The binder covers a largely helical surface of a putative bacterial pterin-4-alpha-carbinolamine dehydratase, where arginines and acidic side chains surround small nonpolar patches. It is a 92-residue minibinder that lays its second and third helices across this face.

Target sequence: MADKGLATDTEIQAALAELPGWKRQNNSLQKTFDLKGFKAAMAFAGTVGELADRADHHPDILIQFHKVTITTSSHDKGGITDRDFRLARQIEAAAKDQMA

Starting binder: MSEEERRIREFAEGLSPEEVRKLIAMLLIEVDGLIARLKDEETRRVLQEAEDRIFRRFLEAVRKKKPKEYLVEAAVQLEALLEVVKEKLEEQ

A model of the two together, with the target as the first chain:
Amino acid sequence: MADKGLATDTEIQAALAELPGWKRQNNSLQKTFDLKGFKAAMAFAGTVGELADRADHHPDILIQFHKVTITTSSHDKGGITDRDFRLARQIEAAAKDQMA
Amino acid sequence: MSEEERRIREFAEGLSPEEVRKLIAMLLIEVDGLIARLKDEETRRVLQEAEDRIFRRFLEAVRKKKPKEYLVEAAVQLEALLEVVKEKLEEQ
């Protein structure tokens, strides 16, 4: 009963096929977003932070000048869960709004 | 079944399985983006649970290589969910 909700390798592969630019790394989902400068990167990271707080699910956020790398996993479950896929989709929606 | 649901079913039935999967991915992203804008936490939780059930069925259909009709049904259910989320957003 423990670890209920962990995605299998096949499920992760299927989900990643539909999340362009996301990859599996170290049992996590990861994507690097390229923003138009440092202020845009900071704003995007802030938006991700607000999404994470609302979801009560927090990724690693790495800002390197105009690039923001998001890494999400469910450490309490020991892998990737629906919460990680949902967070990734929320981040994609936010990126689409900011980059449109 | 609403008019939007009927229309997306007819559209998806004309797509390849790969194209239906891409449609589902687009719908999932749109639903999650809109749900995140809802102010009421309980409403978000309920709608996210409904989405999770559709998402898990979609992943199983892909994993077990189910006929395309299973993917089309997931797309229809996501469109229905999207309409509900849009209504909730208009109410707040």
């Amino acid at each position: 009963m423990a670890d209920k909700g962990l995605a299998t390798d096949t499920e992760i592969q299927a989900a990643l096929a539909e999340l362009p630019g996301w990859k599996r790394q170290n049992n996590s989902l990861q994507k690097t977003f390229d923003l138009k400068g440092f202020k845009a990167a900071m704003a995007f990271a802030g938006t991700v932070g607000e999404l994470a707080d609302r979801a009560d699910h927090h990724p690693d956020i790495l800002i390197q000048f105009h690039k923001v790398t998001i890494t999400t996993s469910s450490h309490d479950k020991g892998g990737i869960t629906d919460r990680d896929f949902r967070l990734a989709r929320q981040i994609e929606a936010a990126a689409k709004d900011q980059m449109a | 079944m609403s008019e939007e649901e009927r229309r997306i079913r007819e559209f998806a039935e004309g797509l390849s399985p790969e194209e239906v999967r891409k449609l589902i991915a687009m719908l999932l992203i749109e639903v999650d983006g809109l749900i995140a804008r809802l102010k009421d936490e309980e409403t978000r939780r309920v709608l996210q649970e409904a989405e999770d059930r559709i998402f898990r069925r979609f992943l199983e259909a892909v994993r077990k290589k189910k006929p395309k009709e299973y993917l089309v049904e997931a797309a229809v259910q996501l469109e229905a969910l999207l309409e509900v989320v849009k209504e909730k957003l208009e109410e707040q």

All structures and binding outcomes here are computed predictions, not experimental measurements. Each mutant is made from and compared with the baseline, the best design so far. Residues belong to the binder unless marked as the target's.

## R21L/D32F/F58G

In helix 2, R21 and D32 form salt bridges with target E18 and R89, respectively, while F58 in helix 3 grazes target E18. Replacing all three is predicted to weaken binding greatly. The mutant has no reliable placement, perhaps because nonpolar side chains cannot replace those charge pairs.

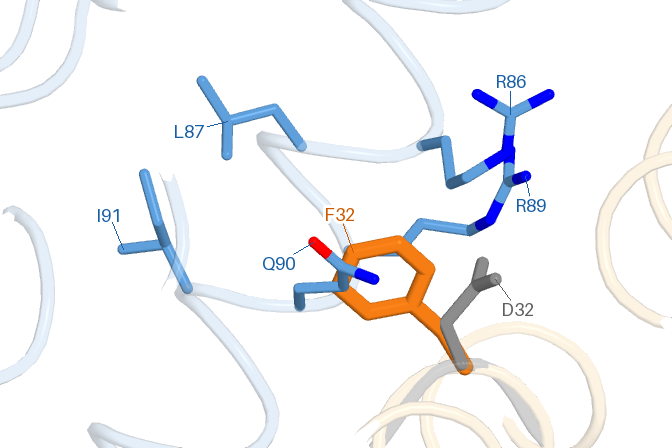
D32F overlaid on the baseline pose near target R89 and Q90, with the old side chain gray, the new one orange and target residues blue. The close-ups each come from a single predicted structure, whose polar contacts are dashed; the discussion ignores those that don't recur across predictions.

## R21Y/L38Y

Tyrosines replace R21, the partner of target E18, and loop residue L38, whose backbone hydrogen-bonds to target R54. By the model, this mutant is far less likely to bind. Its pose is uncertain, and the two effects cannot be separated.

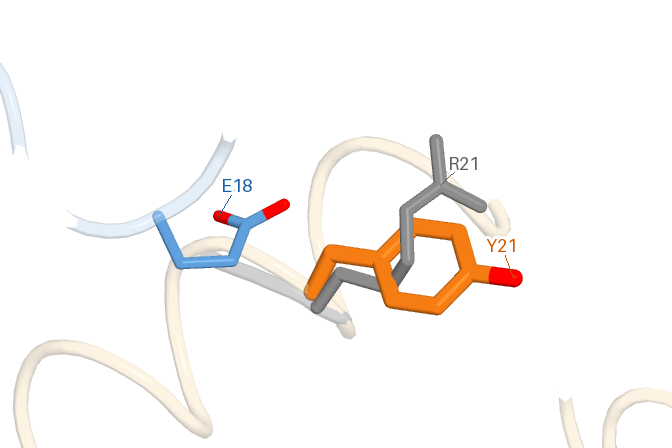
R21Y overlaid on the baseline pose beside target E18.

## I29D

I29, in helix 2, rests against target R89, E92 and A93. Aspartate here is predicted to weaken binding sharply. No dependable complex emerges, probably because a charge replaces nonpolar packing next to the acidic target E92.

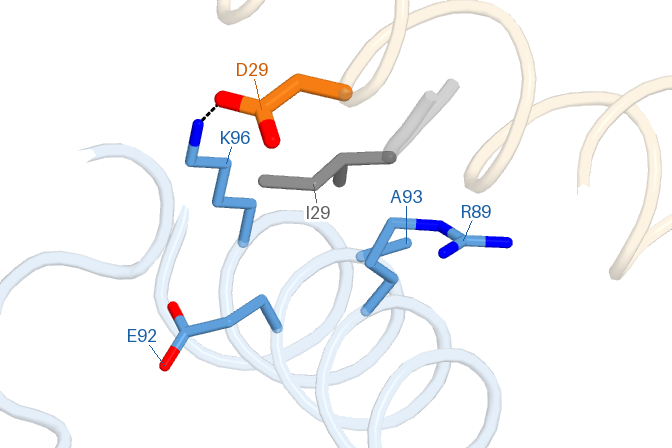
I29D with target R89, E92 and A93.

## R21N/I29D/L38D

I29D now accompanies mutations at R21 and L38, which contact target E18 and R54. The combination is much less likely to bind, by the model. It lacks a settled pose, for which I29D alone could account.

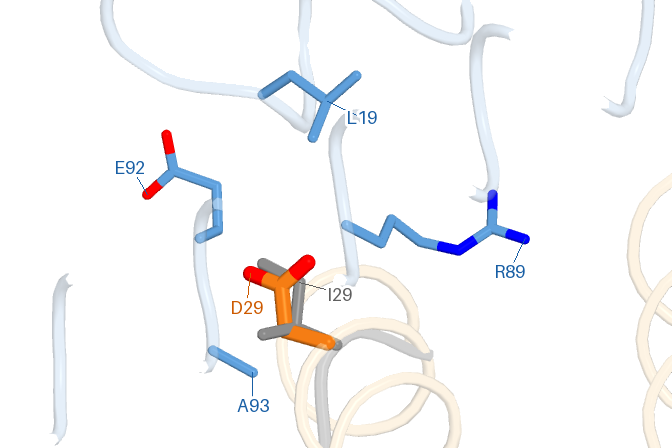
I29D overlaid on the baseline pose near target R89, E92 and A93.

## R44E/R56E

Two helix 3 charges are reversed: R44 lies near the like-charged target R54, and R56 pairs with target D82. Predicted binding weakens greatly. E44 gains a salt bridge to target R54, but E56 faces target D82, suggesting that repulsion there outweighs any gain.

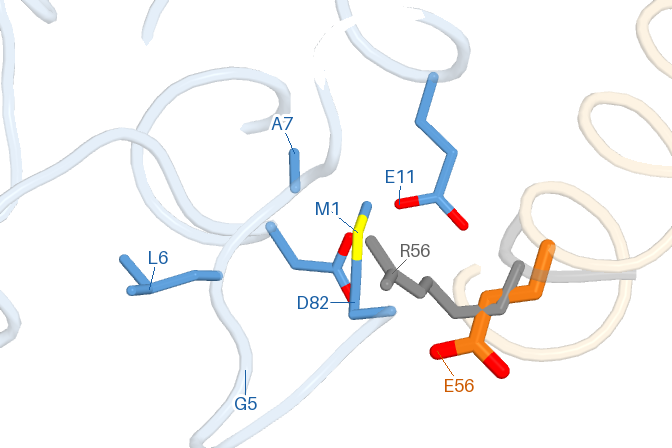
R56E with target G5, E11 and D82.

## A25H/I29M

In helix 2, A25 touches target E18, and I29 sits among target R89, E92 and A93. The pair of mutations is predicted to weaken binding. H25 hydrogen-bonds to target E18, but M29 keeps only target A93, and the binder shifts, losing its backbone bonds to target R54. The longer side chains may prevent the helix from seating as before.

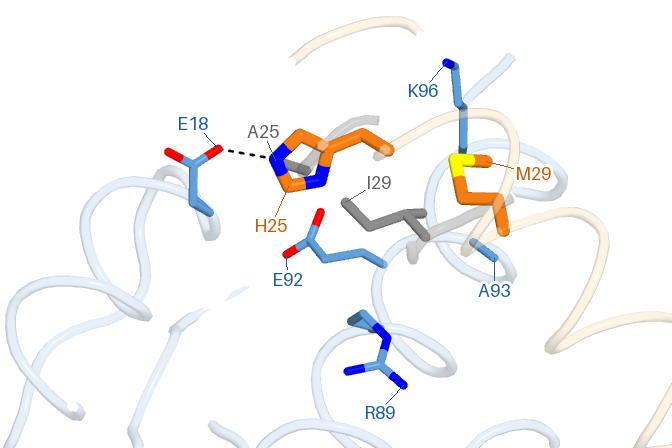
A25H and I29M with target E18, R89, E92 and A93.

## R21A/K22R/L59R

R21 pairs with target E18, K22 brushes it, and L59 in helix 3 lies against target E11 and A15. The model rates the triple mutant far less likely to bind. It cannot be placed reliably, possibly because both a salt bridge and a nonpolar contact are removed.

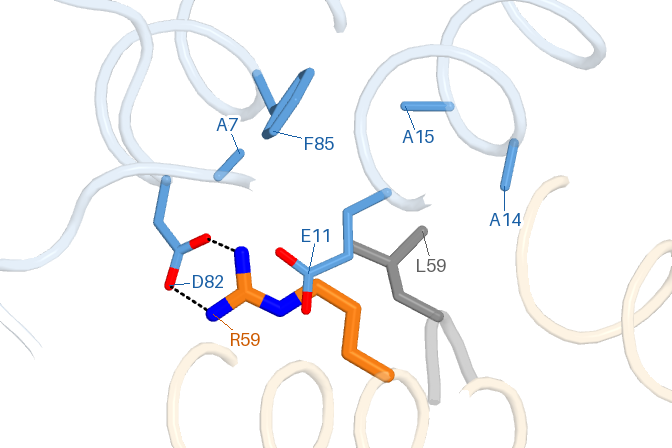
L59R with target E11, A14 and A15.

## I29D/Q48Y

I29D is combined with a tyrosine in place of Q48, which leans on target R86 from helix 3. A large weakening of binding is predicted. The pose is unresolved, as with I29D alone, so little can be inferred about the tyrosine.

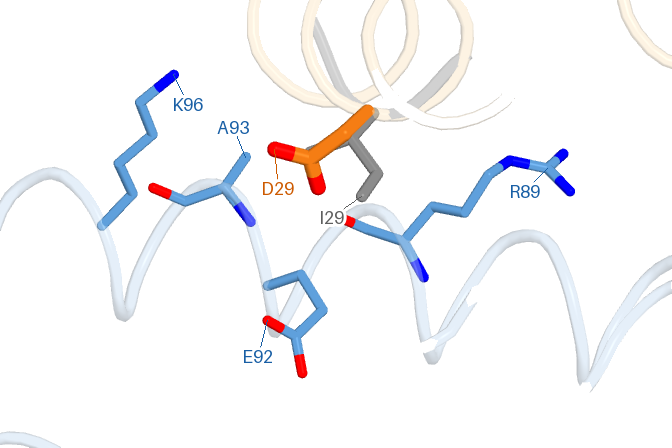
I29D overlaid on the baseline pose near target E92, A93 and K96.

## K22A/D32L

K22 has only a glancing contact with target E18, whereas D32 pairs with target R89 and touches target Q90. These mutations are predicted to weaken binding severely. No convincing pose remains, plausibly because leucine offers target R89 no polar partner.

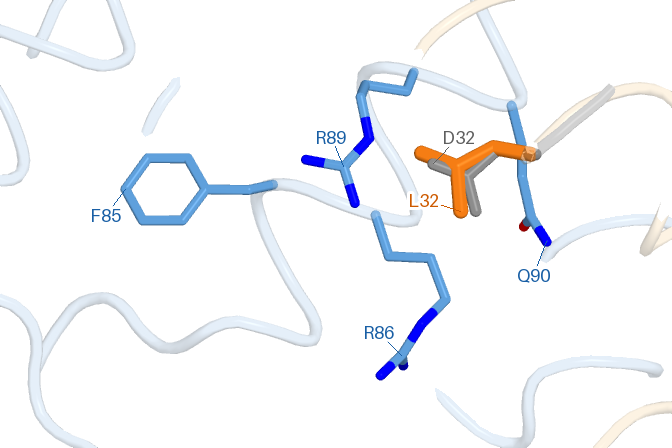
D32L overlaid on the baseline pose near target R89 and Q90.

## D32S/R37K/R44F

D32 is paired with target R89, while R37, at the end of helix 2, and R44 both lie near target R54. Together the mutations are predicted to strengthen binding greatly, and this mutant becomes the baseline. S32 hydrogen-bonds to target R89, K37 forms a salt bridge with target D97, and F44 rests on target R54. Elsewhere, E41 pairs with target R54 and Q48 hydrogen-bonds to target R86. This comparison alone cannot apportion the credit.

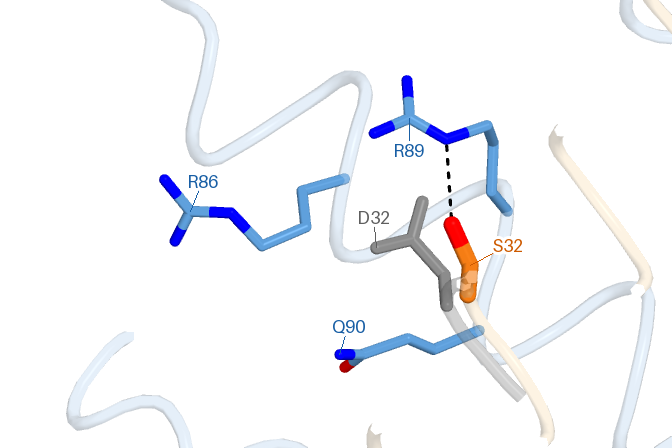
D32S with target R86, R89 and Q90.

## L38F

L38 holds target R54 through its backbone. With phenylalanine in this loop, the design is less likely to bind, by the model. The hydrogen bond persists, so the contacts do not explain the decline.

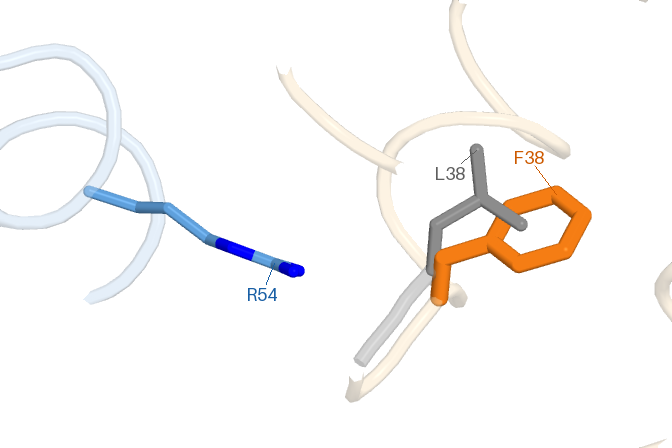
L38F beside target R54.

## L38R/R56K/L59V

L38 bonds to target R54, R56 pairs with target D82, and L59 covers target A14 and A15. Modelled binding is much weaker in the mutant. R38 and K56 preserve their predecessors' contacts, but V59 touches target E11 instead of the alanines, and Q48 loses its hydrogen bond to target R86. Valine may be too short to cover the alanine patch.

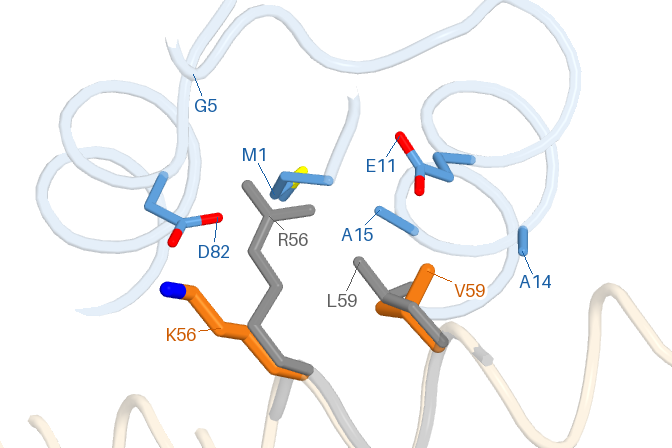
L59V and R56K with target E11, A14, A15 and D82.

## D52Q/F58H/L59R

Along helix 3, D52 pairs with target R86, F58 meets target E18, and L59 covers target A14 and A15. Changing all three makes binding far less likely, by the model. No trustworthy pose results; losing a salt bridge and bringing charge to a nonpolar patch may both contribute.

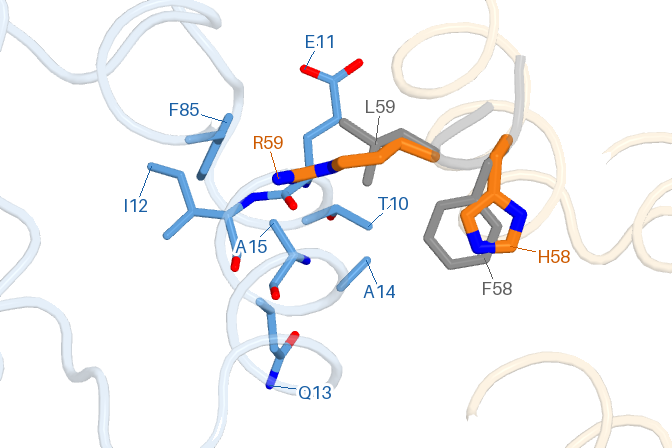
L59R and F58H overlaid on the baseline pose near target E11, A14 and A15.

## F44R

F44, which lies against target R54, reverts to arginine. The reversion is predicted to strengthen binding and is carried forward. D52 gains contact with target D82, but R44 again sits near a like charge, and the bonds from E41 to target R54 and Q48 to target R86 disappear. These contacts do not readily explain the improvement, though the earlier gain evidently does not require F44.

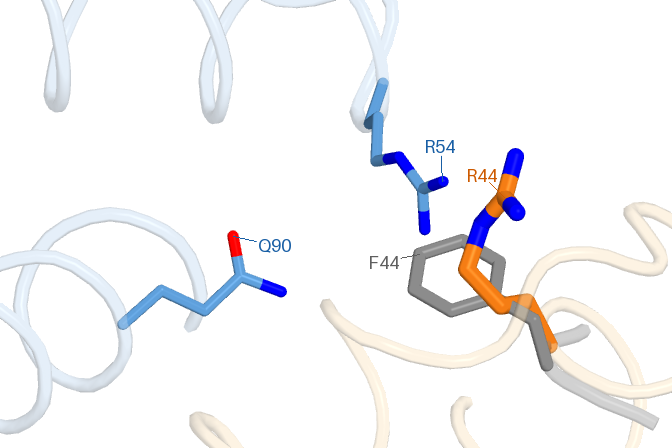
F44R with target R54 and Q90.

## S32D

S32, hydrogen-bonded to target R89, reverts to aspartate. This single mutation is predicted to weaken binding greatly. The salt bridge to target R89 returns, but D52 loses its packing against target D82, as does R63 against target E11. The comparison isolates the value of serine, whose small, neutral side chain may let helix 3 settle more closely.

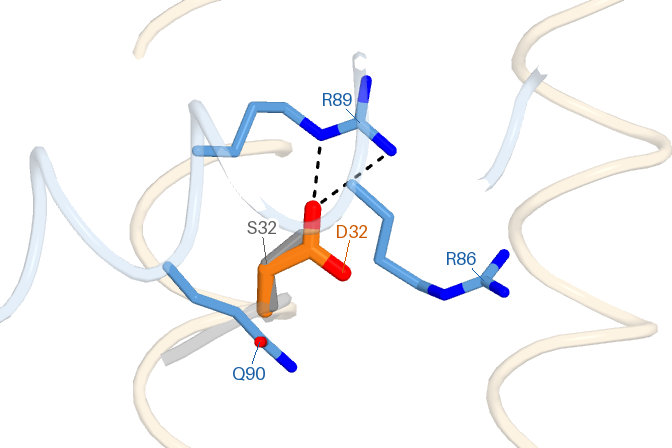
S32D with target R86, R89 and Q90.

## A25G/Q48E

A25 contacts target E18, and Q48 lies along target R86. By the model, the double mutant is more likely to bind, and it becomes the baseline. E48 keeps the packing and adds a salt bridge to target R86. G25 scarcely reaches target E18, while F55 gains target A15 and R63 loses target E11. The new charge pair is a plausible cause, although neither mutation is tested alone.

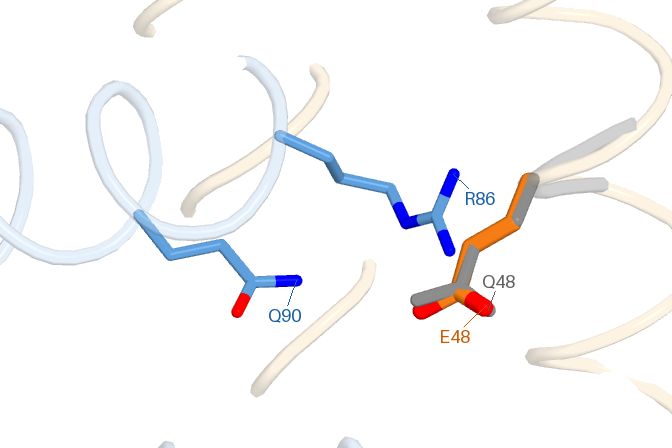
Q48E with target R86 and Q90.

## R21H/A36W/F58N

R21 and F58 now only skim target E18, while A36 in helix 2 touches target Q90 and bonds through its backbone to target R54. The mutations are predicted to weaken binding substantially. H21 and N58 hydrogen-bond to target E18, and W36 reaches target L51, but E48 loses target R86 and L38 loses its bond to target R54. The bulky tryptophan may displace more useful contacts than it adds.

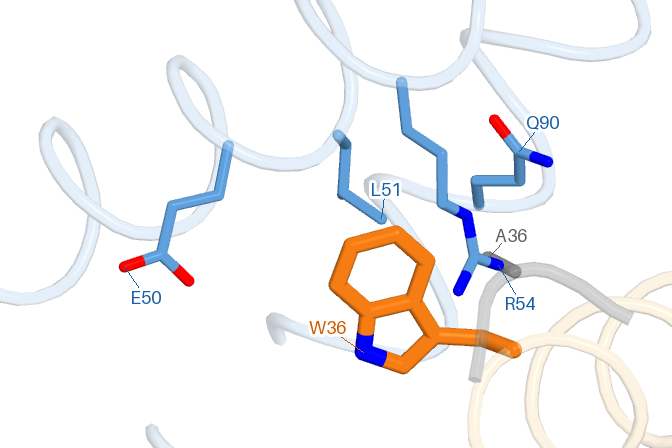
A36W with target L51, R54 and Q90.

## K22R/S32E/D52E

K22 sits at the fringe of target E18, S32 bonds to target R89, and D52 pairs with target R86. The model finds this mutant much less likely to bind. Both glutamates form salt bridges with target R89, yet A36, K37 and L38 lose their respective contacts with target Q90, D97 and R54. As with aspartate, an acid at position 32 seems to cost contacts elsewhere.

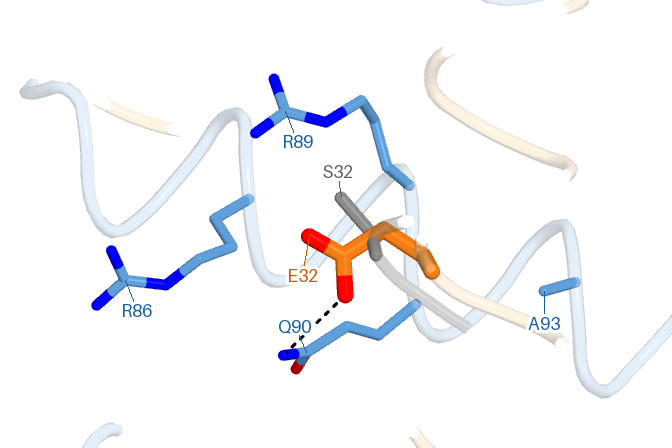
S32E with target R89 and Q90.

## G25N/A36L

G25 hardly contacts target E18, and A36 sits by target R54 and Q90. Enlarging both is predicted to weaken binding. N25 hydrogen-bonds to target E18 and L36 extends to target L51 and A55, but K37 separates from target D97. The added packing may not repay that lost salt bridge.

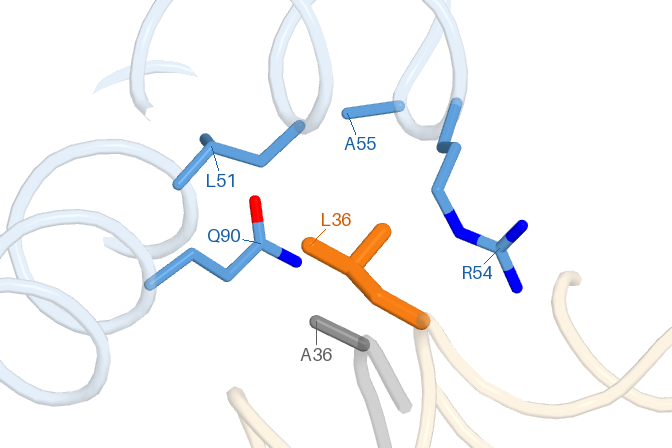
A36L with target L51, R54, A55 and Q90.

## Final design and target preferences

The best design is A25G/D32S/R37K/Q48E, which by the model is far more likely to bind than the start and has a confidently predicted interface.

Final binder: MSEEERRIREFAEGLSPEEVRKLIGMLLIEVSGLIAKLKDEETRRVLEEAEDRIFRRFLEAVRKKKPKEYLVEAAVQLEALLEVVKEKLEEQ

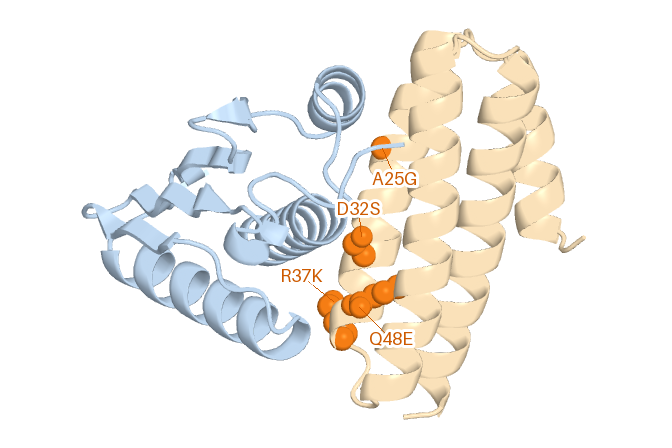
The final complex, with the target pale blue, the binder pale orange and side chains that differ from the start as orange spheres.

On helix 2, the predictions favor nonpolar L28 and I29 against the patch around target R89, with a small, neutral hydrogen-bonding serine at 32. Small residues at 25 and 36 and a lysine at 37 facing target D97 also appear suitable, though the evidence comes from combined mutations. Near target R54, which is held by the backbones of A36 and L38, leucine at 38 and arginine at 44 each outrank phenylalanine.

On helix 3, the favored pattern is acidic E48, E51 and D52 facing target R86 and R89, basic R56 facing target E11 and D82, and nonpolar F55, L59 and V62 covering target F85, A15 and A14. The predictions argue most directly against aspartate at 29 or 32. Combined mutants also caution against larger residues at 25, 32 and 36, an acid at 56, and a charged or shorter side chain at 59. An added salt bridge or hydrogen bond does not reliably improve predicted binding when established contacts are lost with it.